# Reading a minibinder's interface with FliL, edit by edit

The target was the flagellar protein FliL from Photobacterium: MMKLSAFATALTLIGLLQSPIAVASSSEDVANQPQITYYTLEPDITTNYVTQGKRLGYIRLQIDLMIRDQKHLTEIEYHTPLIRDAIIEIVSKQPEAKIKSLAGREEIRRACQDQVNRLLLAETRHQPVAELLFTKFLYQ

The starting design was a 72-residue minibinder: QEKKSVAELREIYMGKAAAGDEDAAHELLKYQADNREFYTDEDELEEINDLIVAVYLEAKEKHKERQARAAQ

Modelled complex:
Amino acid sequence: MMKLSAFATALTLIGLLQSPIAVASSSEDVANQPQITYYTLEPDITTNYVTQGKRLGYIRLQIDLMIRDQKHLTEIEYHTPLIRDAIIEIVSKQPEAKIKSLAGREEIRRACQDQVNRLLLAETRHQPVAELLFTKFLYQ
Amino acid sequence: QEKKSVAELREIYMGKAAAGDEDAAHELLKYQADNREFYTDEDELEEINDLIVAVYLEAKEKHKERQARAAQ
């Protein structure tokens, strides 16, 4: 019953082992290429932002990081508190008009990415974040 | 300079992500940054932002599929 699927998997393994290297690069080029990976900051970031009135604004963010080379993932995990604090500091100081503007949201995203990489450069001597994305950006 | 419509950008970058190009979202972000002056309409910006996230999530999903196959 399940033994037949295991044997079929074994026969397919020879083909699968060749597929990851079908990038059409020499083995030296493949071995030197960084392997991108993904890291989601958990839990979501919840913070206030500046409004024009007496009331503080409320924003909830889900942050996803695309990492240039998975060998840096452990460093990013270790520095997650630093990364979260940097994002909170930037976002909480943004004016309401910028938070609620799509052009402003892109400026905030880029500012967060640049600052996170600056801080990681200081701590790890690498700038490992290829992209920082707001996969959730909910304000009130 | 030639401006691409959001429909054209969707076809290009979702196609890249679906084919396993893990840089597709980065390339779209760079394209938007390099061509910022052509994308100022608020509806257009919303569509491009949603597209960037969709392209990113598609590439991430393809990455997970490749890793799951390699682990078997």

The site on FliL had two parts. One was a surface of strands bearing Tyr38, Thr40, Asp64, Met66, Glu131, Leu133 and Thr135, with Ile36 in an adjoining loop. The other began at Ser101 and ran into a helix carrying Leu102, Ala103, Arg105, Glu106 and Arg109. The binder faced them with its second and third helices and the loop before helix 2.

Nothing here was measured: every structure and outcome was computed. Each candidate was built on the best design so far and compared with it, and edits were carried forward only where noted.

## 1. L29Y+E61R

The binder's Leu29, in helix 2, rested against FliL's Arg109, while Glu61, in helix 3, had no consistent contact with the target. Relative to the starting design, L29Y+E61R gave a better predicted binder of FliL, and both edits were kept.

Tyr29 reached across the target's Glu106, Arg109, Glu131 and Leu133 and hydrogen-bonded to Arg109, whereas Arg61 found no partner. The larger ring, bridging FliL's helix and strands, was the likelier contributor, though neither edit was tried alone.

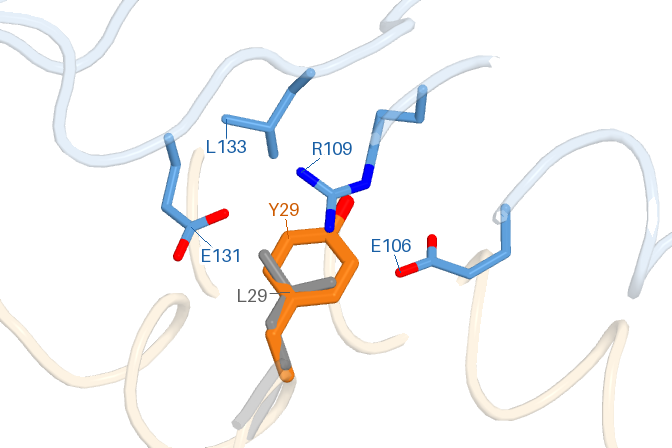
L29Y beside FliL's Glu106, Arg109, Glu131 and Leu133, with the old side chain in gray, the new one in orange and target residues in blue. The close-ups each come from a single predicted structure, whose polar contacts are dashed; a bond that most other predictions lack is treated as absent in the text.

## 2. H26K

His26, in the binder's helix 2, lay against FliL's Glu131 and hydrogen-bonded to it. Set against H26K, the best design so far was predicted to remain much the better binder.

Lysine might seem a natural partner for glutamate, but Lys26 lost Glu131 and sat near the target's positive Arg68. Several other contacts also disappeared. Repulsion probably compounded the loss of the hydrogen bond.

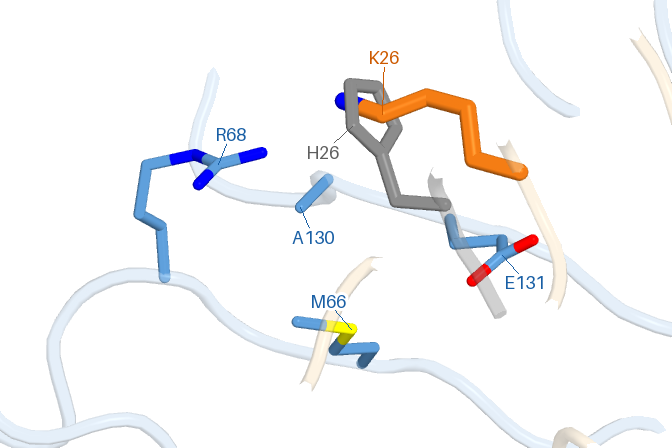
H26K with FliL's Met66, Arg68, Ala130 and Glu131.

## 3. E42D

Early in helix 3, the binder's Glu42 touched FliL's Leu102 and hydrogen-bonded to its backbone. The modelled interface after E42D was far less stable.

Asp42 only grazed Leu102, and the binder's Asn49 lost touch with that leucine. Aspartate keeps the charge but is one carbon shorter, which likely put the backbone out of reach.

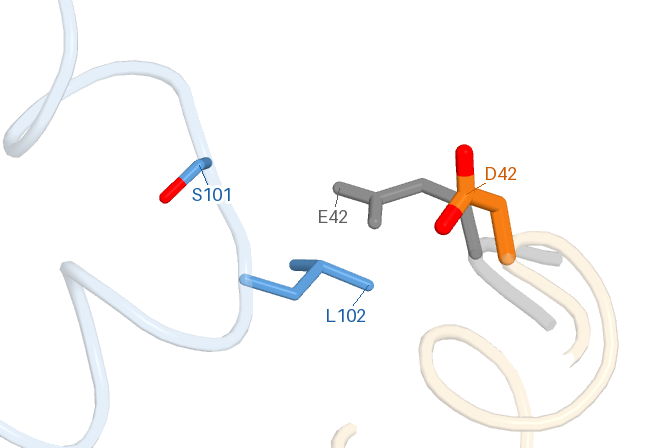
E42D next to FliL's Ser101 and Leu102.

## 4. L28F

Leu28, in the binder's helix 2, made no lasting contact with FliL. With L28F, the design ended up binding better in the prediction, and the edit was carried forward.

Phe28 did not engage the target either, and the binder's Tyr29 lost its hydrogen bond to FliL's Arg109. The contacts did not explain the gain, though the ring may have improved packing within the binder.

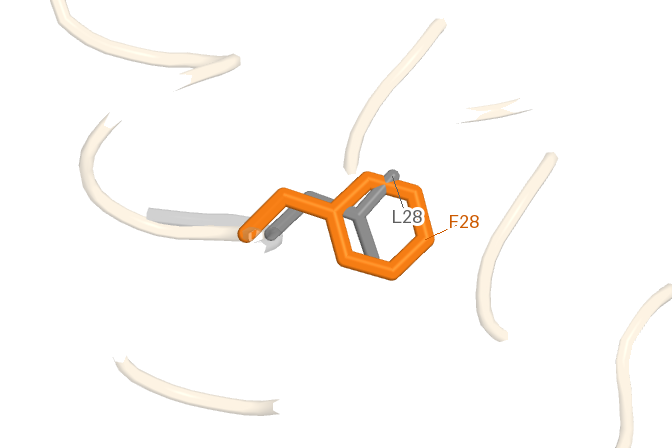
L28F, with no target residue near enough to be drawn.

## 5. N49R

The binder's Asn49, in helix 3, leaned on FliL's Leu102. Calculations indicated that N49R strongly disfavored complex formation.

Arg49 came close to the target's Arg105. The binder's Glu42 and Leu45 stopped packing against Leu102, and its Tyr29 left FliL's Glu106. A long, positive side chain facing another positive charge probably unsettled this whole side of the interface.

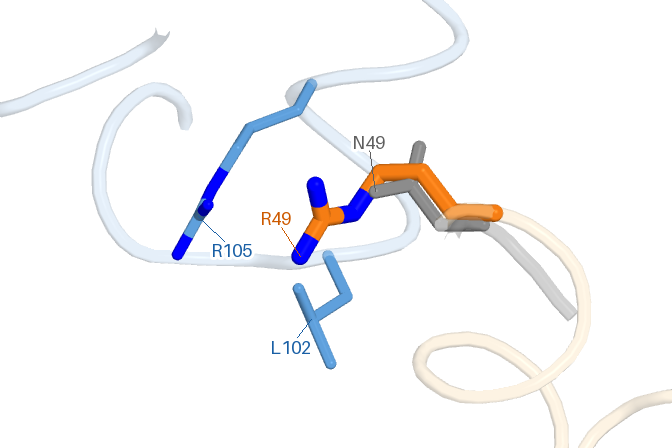
N49R near FliL's Leu102 and Arg105.

## 6. H26K+K60M

This candidate replaced His26, the partner of FliL's Glu131, along with Lys60 in helix 3. That lysine touched the target's Tyr38, hydrogen-bonded to Thr40 and formed a salt bridge with Asp64. Relative to the best design so far, H26K+K60M made a far poorer predicted binder.

No reliable binding arrangement emerged. Methionine cannot reproduce lysine's polar interactions, but H26K had already been very costly alone, so the share due to K60M was unclear.

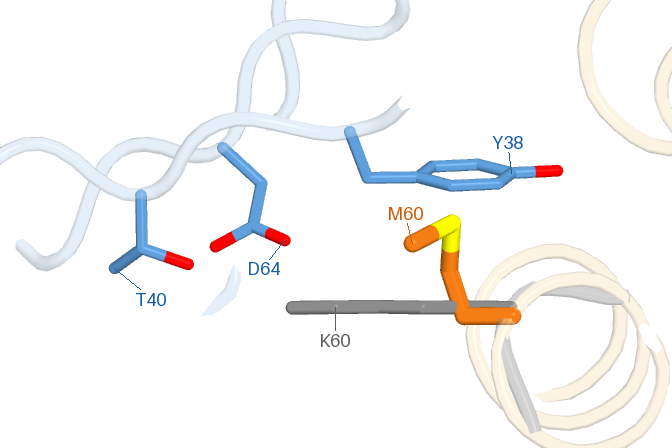
K60M laid onto the earlier design's pose, with FliL's Tyr38, Thr40 and Asp64.

## 7. L45K

Leu45, in the binder's helix 3, made a hydrophobic contact with FliL's Leu102. The best design so far was expected to outperform the L45K candidate as a binder.

Lys45 merely brushed the target's Ala103, and the binder's Glu42 also lost its packing against Leu102. A charged tip seemed a poor substitute for two leucines nestling together.

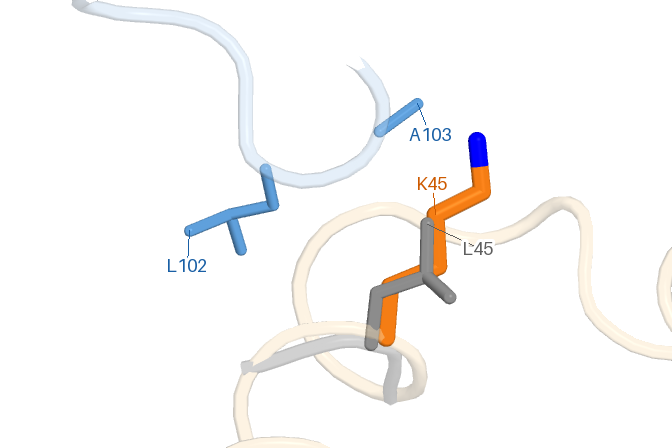
L45K beside FliL's Leu102 and Ala103.

## 8. D23M

Asp23, in the binder's loop before helix 2, only skimmed FliL's Ile36 and Met66. After D23M the interface was predicted to be more stable, and the edit joined the best design so far.

Met23 settled against both residues, and the binder's Leu45 gained contact with FliL's Ala103. A flexible, nonpolar side chain likely suited the greasy Ile36 and Met66 better than a short, charged one that prefers water.

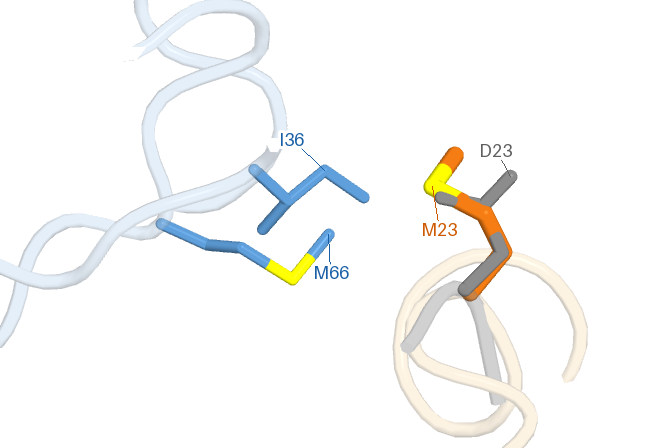
D23M with FliL's Ile36 and Met66.

## 9. E22L

In the same loop, the binder's Glu22 touched FliL's Ile36 and hydrogen-bonded to Tyr38. As for E22L, the design ended up with worse predicted binding.

Leu22 made a backbone hydrogen bond with Tyr38 but no longer lay against Ile36. Despite its hydrophobicity, leucine apparently found no packing to make up for the lost polar side chain.

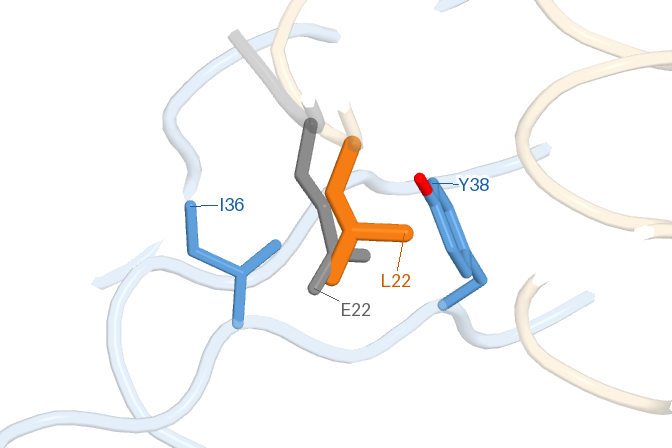
E22L next to FliL's Ile36 and Tyr38.

## 10. E42F+E46M

The binder's Glu42 now touched FliL's Ser101 as well as Leu102, still bonding to the latter's backbone. Glu46, a turn along helix 3, also met Leu102. By calculation, E42F+E46M heavily disfavored the complex.

The binder could not be placed with confidence. Phenylalanine cannot supply Glu42's hydrogen bond, a plausible cause, although the two edits' effects could not be separated.

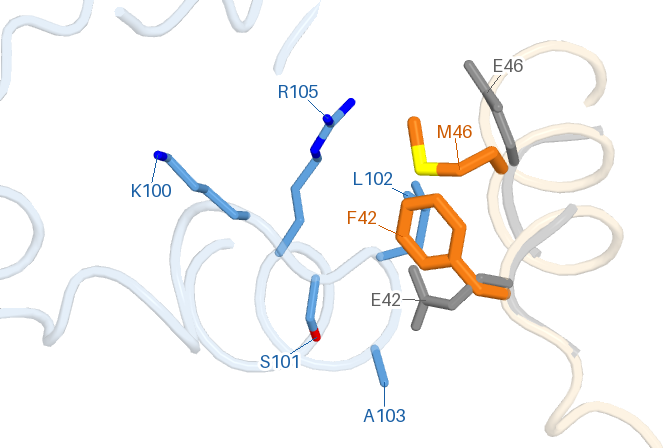
E42F+E46M laid onto the earlier design's pose, with FliL's Lys100, Ser101, Leu102, Ala103 and Arg105.

## 11. Y56E

Tyr56, in the binder's helix 3, sat among FliL's Tyr38, Asp64 and Leu133 and hydrogen-bonded to Asp64. Compared with the best design so far, Y56E produced a much poorer binder in the model.

The candidate had no well-defined position on FliL. Removing a broad aromatic surface while bringing a negative charge toward Asp64 probably hurt twice over.

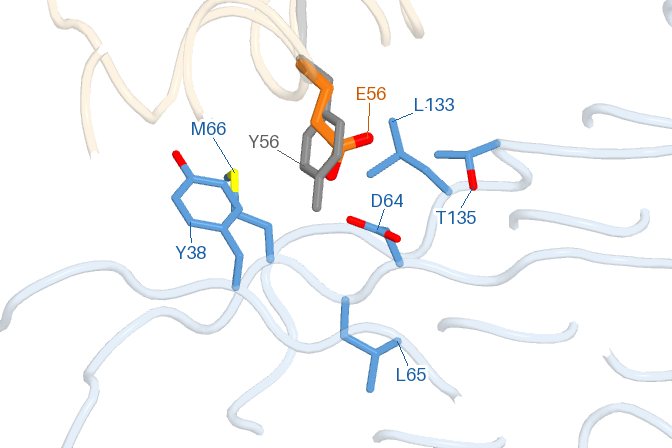
Y56E laid onto the earlier design's pose, with FliL residues including Tyr38, Asp64 and Leu133.

## 12. H26L

Here leucine replaced the binder's His26, the hydrogen-bond partner of FliL's Glu131. The prediction left the best design so far as the better binder.

Leu26 touched the target's Ala130 and Glu131 without a hydrogen bond, and the binder's Met23 slipped off FliL's Met66. Both leucine and lysine lost histidine's bond, suggesting that it mattered. Leucine's smaller penalty may have reflected its lack of charge.

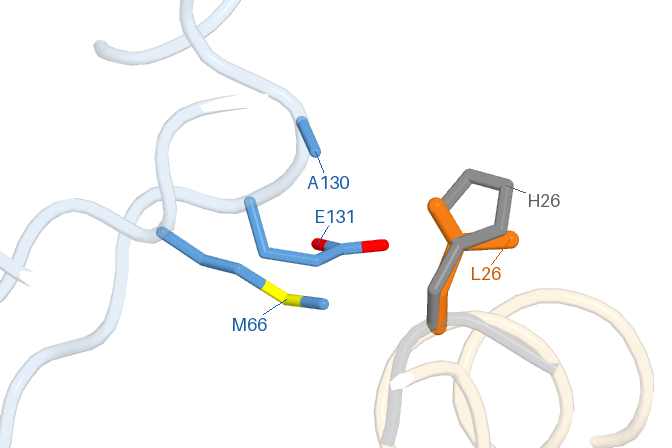
H26L beside FliL's Met66, Ala130 and Glu131.

## 13. E42L

This edit put leucine in place of the binder's Glu42, which lay against FliL's Ser101 and Leu102 and bonded to the backbone there. The computed interface after E42L was far less stable.

No convincing docked structure was found, leaving no contacts to inspect. Hydrophobicity near Leu102 was apparently no substitute for glutamate's hydrogen bond.

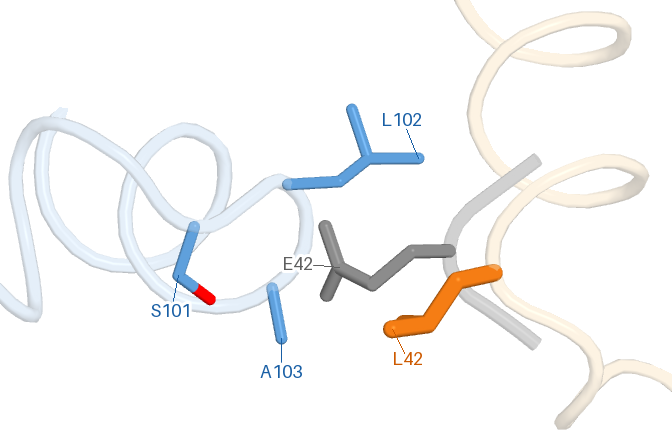
E42L with FliL's Ser101, Leu102 and Ala103.

## 14. E42K

E42K reversed the charge of the same binder glutamate, at the start of FliL's helix. The design ended up binding worse in the model.

Lys42 made only glancing contact with the target's Leu102, and the binder's Asn49 came away from that residue. The first turn of a helix exposes backbone NH groups, so lysine, itself a hydrogen-bond donor, was probably mismatched. The contacts did not explain why it cost less than aspartate.

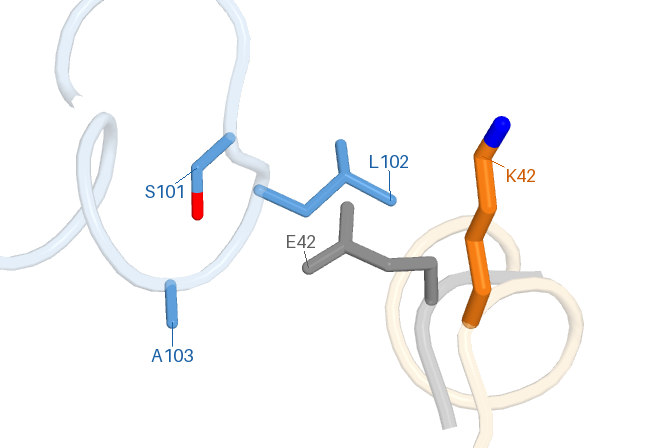
E42K near FliL's Ser101, Leu102 and Ala103.

## 15. E22D

E22D shortened the binder's Glu22, the loop residue that met FliL's Ile36 and bonded to Tyr38. Calculations indicated that the edit was roughly neutral toward complex formation, and it was not kept.

Asp22 preserved both interactions and also rested against Tyr38, while the binder's Leu45 lost FliL's Ala103. Unlike position 42, this spot seemed to accept either length of acid, perhaps because a loop can adjust.

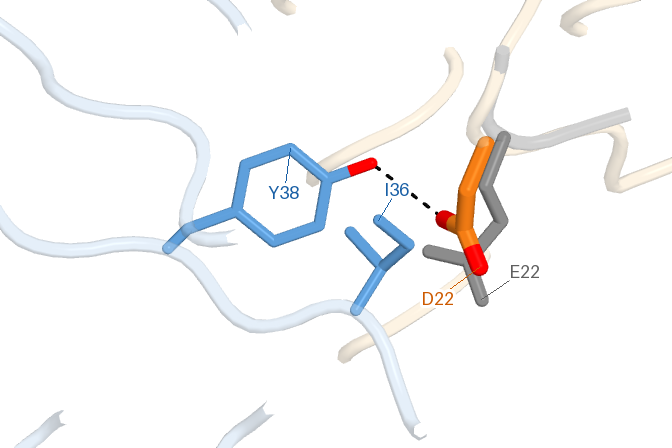
E22D beside FliL's Ile36 and Tyr38.

## 16. Y29V+Y56N

Two binder tyrosines changed together. Tyr29 had spanned FliL's Glu106, Arg109, Glu131 and Leu133, and Tyr56 had covered its Tyr38, Asp64 and Leu133. Relative to the best design so far, Y29V+Y56N made a far weaker predicted binder.

The model gave no dependable placement. The smaller side chains likely left the area around Leu133 underfilled, though neither edit could be singled out.

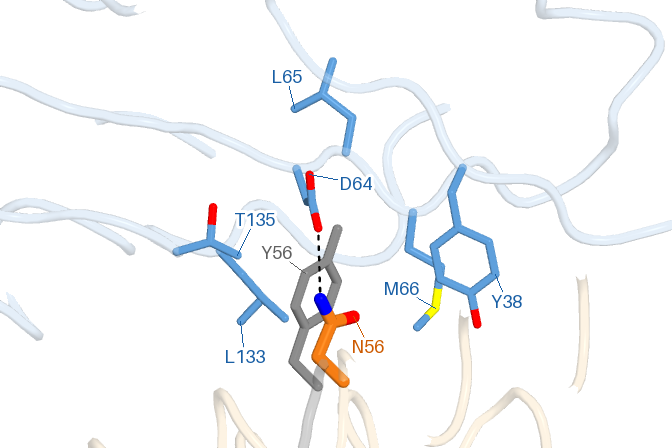
Y56N among FliL residues including Tyr38, Asp64 and Leu133.

## 17. L45M+K60A

In helix 3, the binder's Leu45 touched FliL's Leu102 and Ala103, while its Lys60 engaged the target's Tyr38, Thr40 and Asp64. Against L45M+K60A, the best design so far was expected to remain the better binder.

Met45 kept only Leu102 and Ala60 only Tyr38, and the binder's Glu42 lost its hold on Leu102. The missing salt bridge and hydrogen bonds offered a plausible explanation, but either edit could have contributed.

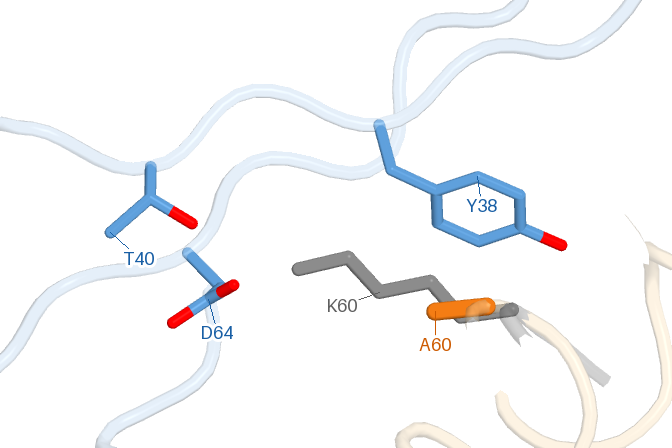
K60A with FliL's Tyr38, Thr40 and Asp64.

## 18. E42P

Proline took the place of the binder's Glu42, neighbor to FliL's Ser101 and Leu102. After E42P, the predicted interface was less stable.

Pro42 scarcely reached Leu102. Proline is often tolerated near the beginning of a helix, but like the other replacements modelled here it lacked the bond to the target's backbone, the probable source of the loss.

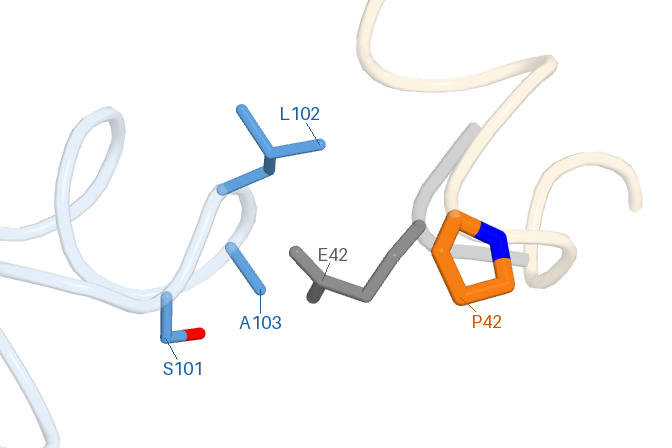
E42P next to FliL's Ser101, Leu102 and Ala103.

## 19. H63V

His63, farther along the binder's helix 3, rested on FliL's Tyr38. With H63V, the design was predicted to bind worse.

Val63 still touched Tyr38, but the binder's Glu22 lost its hydrogen bond to that tyrosine, and its Glu46 left FliL's Leu102. Histidine's flat ring may have supported the arrangement better than short, branched valine, which also suits helices less well.

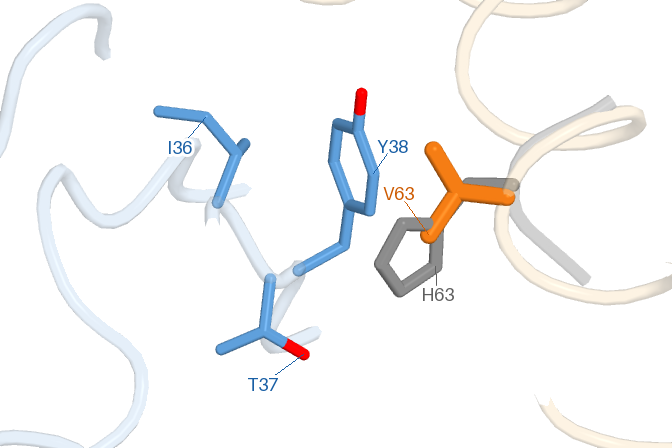
H63V beside FliL's Ile36, Thr37 and Tyr38.

## The best design and what FliL wants

The best design overall was candidate 8: QEKKSVAELREIYMGKAAAGDEMAAHEFYKYQADNREFYTDEDELEEINDLIVAVYLEAKRKHKERQARAAQ

It carried D23M+L28F+L29Y+E61R and was predicted to bind far better than the start, with a confidently modelled interface.

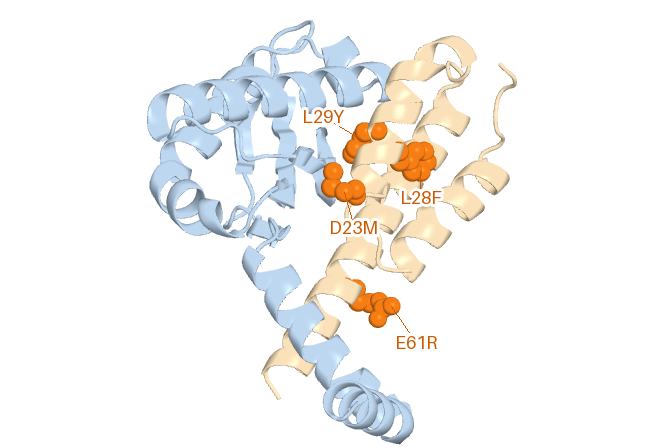
The final complex, with FliL in pale blue, the binder in pale orange and side chains that differ from the start as orange spheres.

At the center of the interface, the predictions favored tyrosines at binder positions 29 and 56, both meeting FliL's Leu133. They also favored nonpolar side chains on two hydrophobic patches: Met23 against the target's Ile36 and Met66, and Leu45 against its Leu102 and Ala103. Phe28 helped without a steady target contact, while Arg61 was never assessed alone.

The polar preferences were specific. Binder position 42 did best with glutamate, which reached the backbone of FliL's Leu102, and position 26 with histidine, bonded to FliL's Glu131. Near the target's Tyr38, binder position 22 accepted either acid, and position 63 preferred histidine to valine. Lys60, paired with FliL's Asp64, looked worth keeping, though it was only changed alongside other edits.

The predictions argued against positive charges at binder positions 26 and 49, near FliL's Arg68 and Arg105, against lysine at 45, and against glutamate at 56, facing FliL's Asp64. Added hydrophobicity was favored where it filled a loosely contacted nonpolar patch, and disfavored where it displaced a hydrogen-bonding side chain.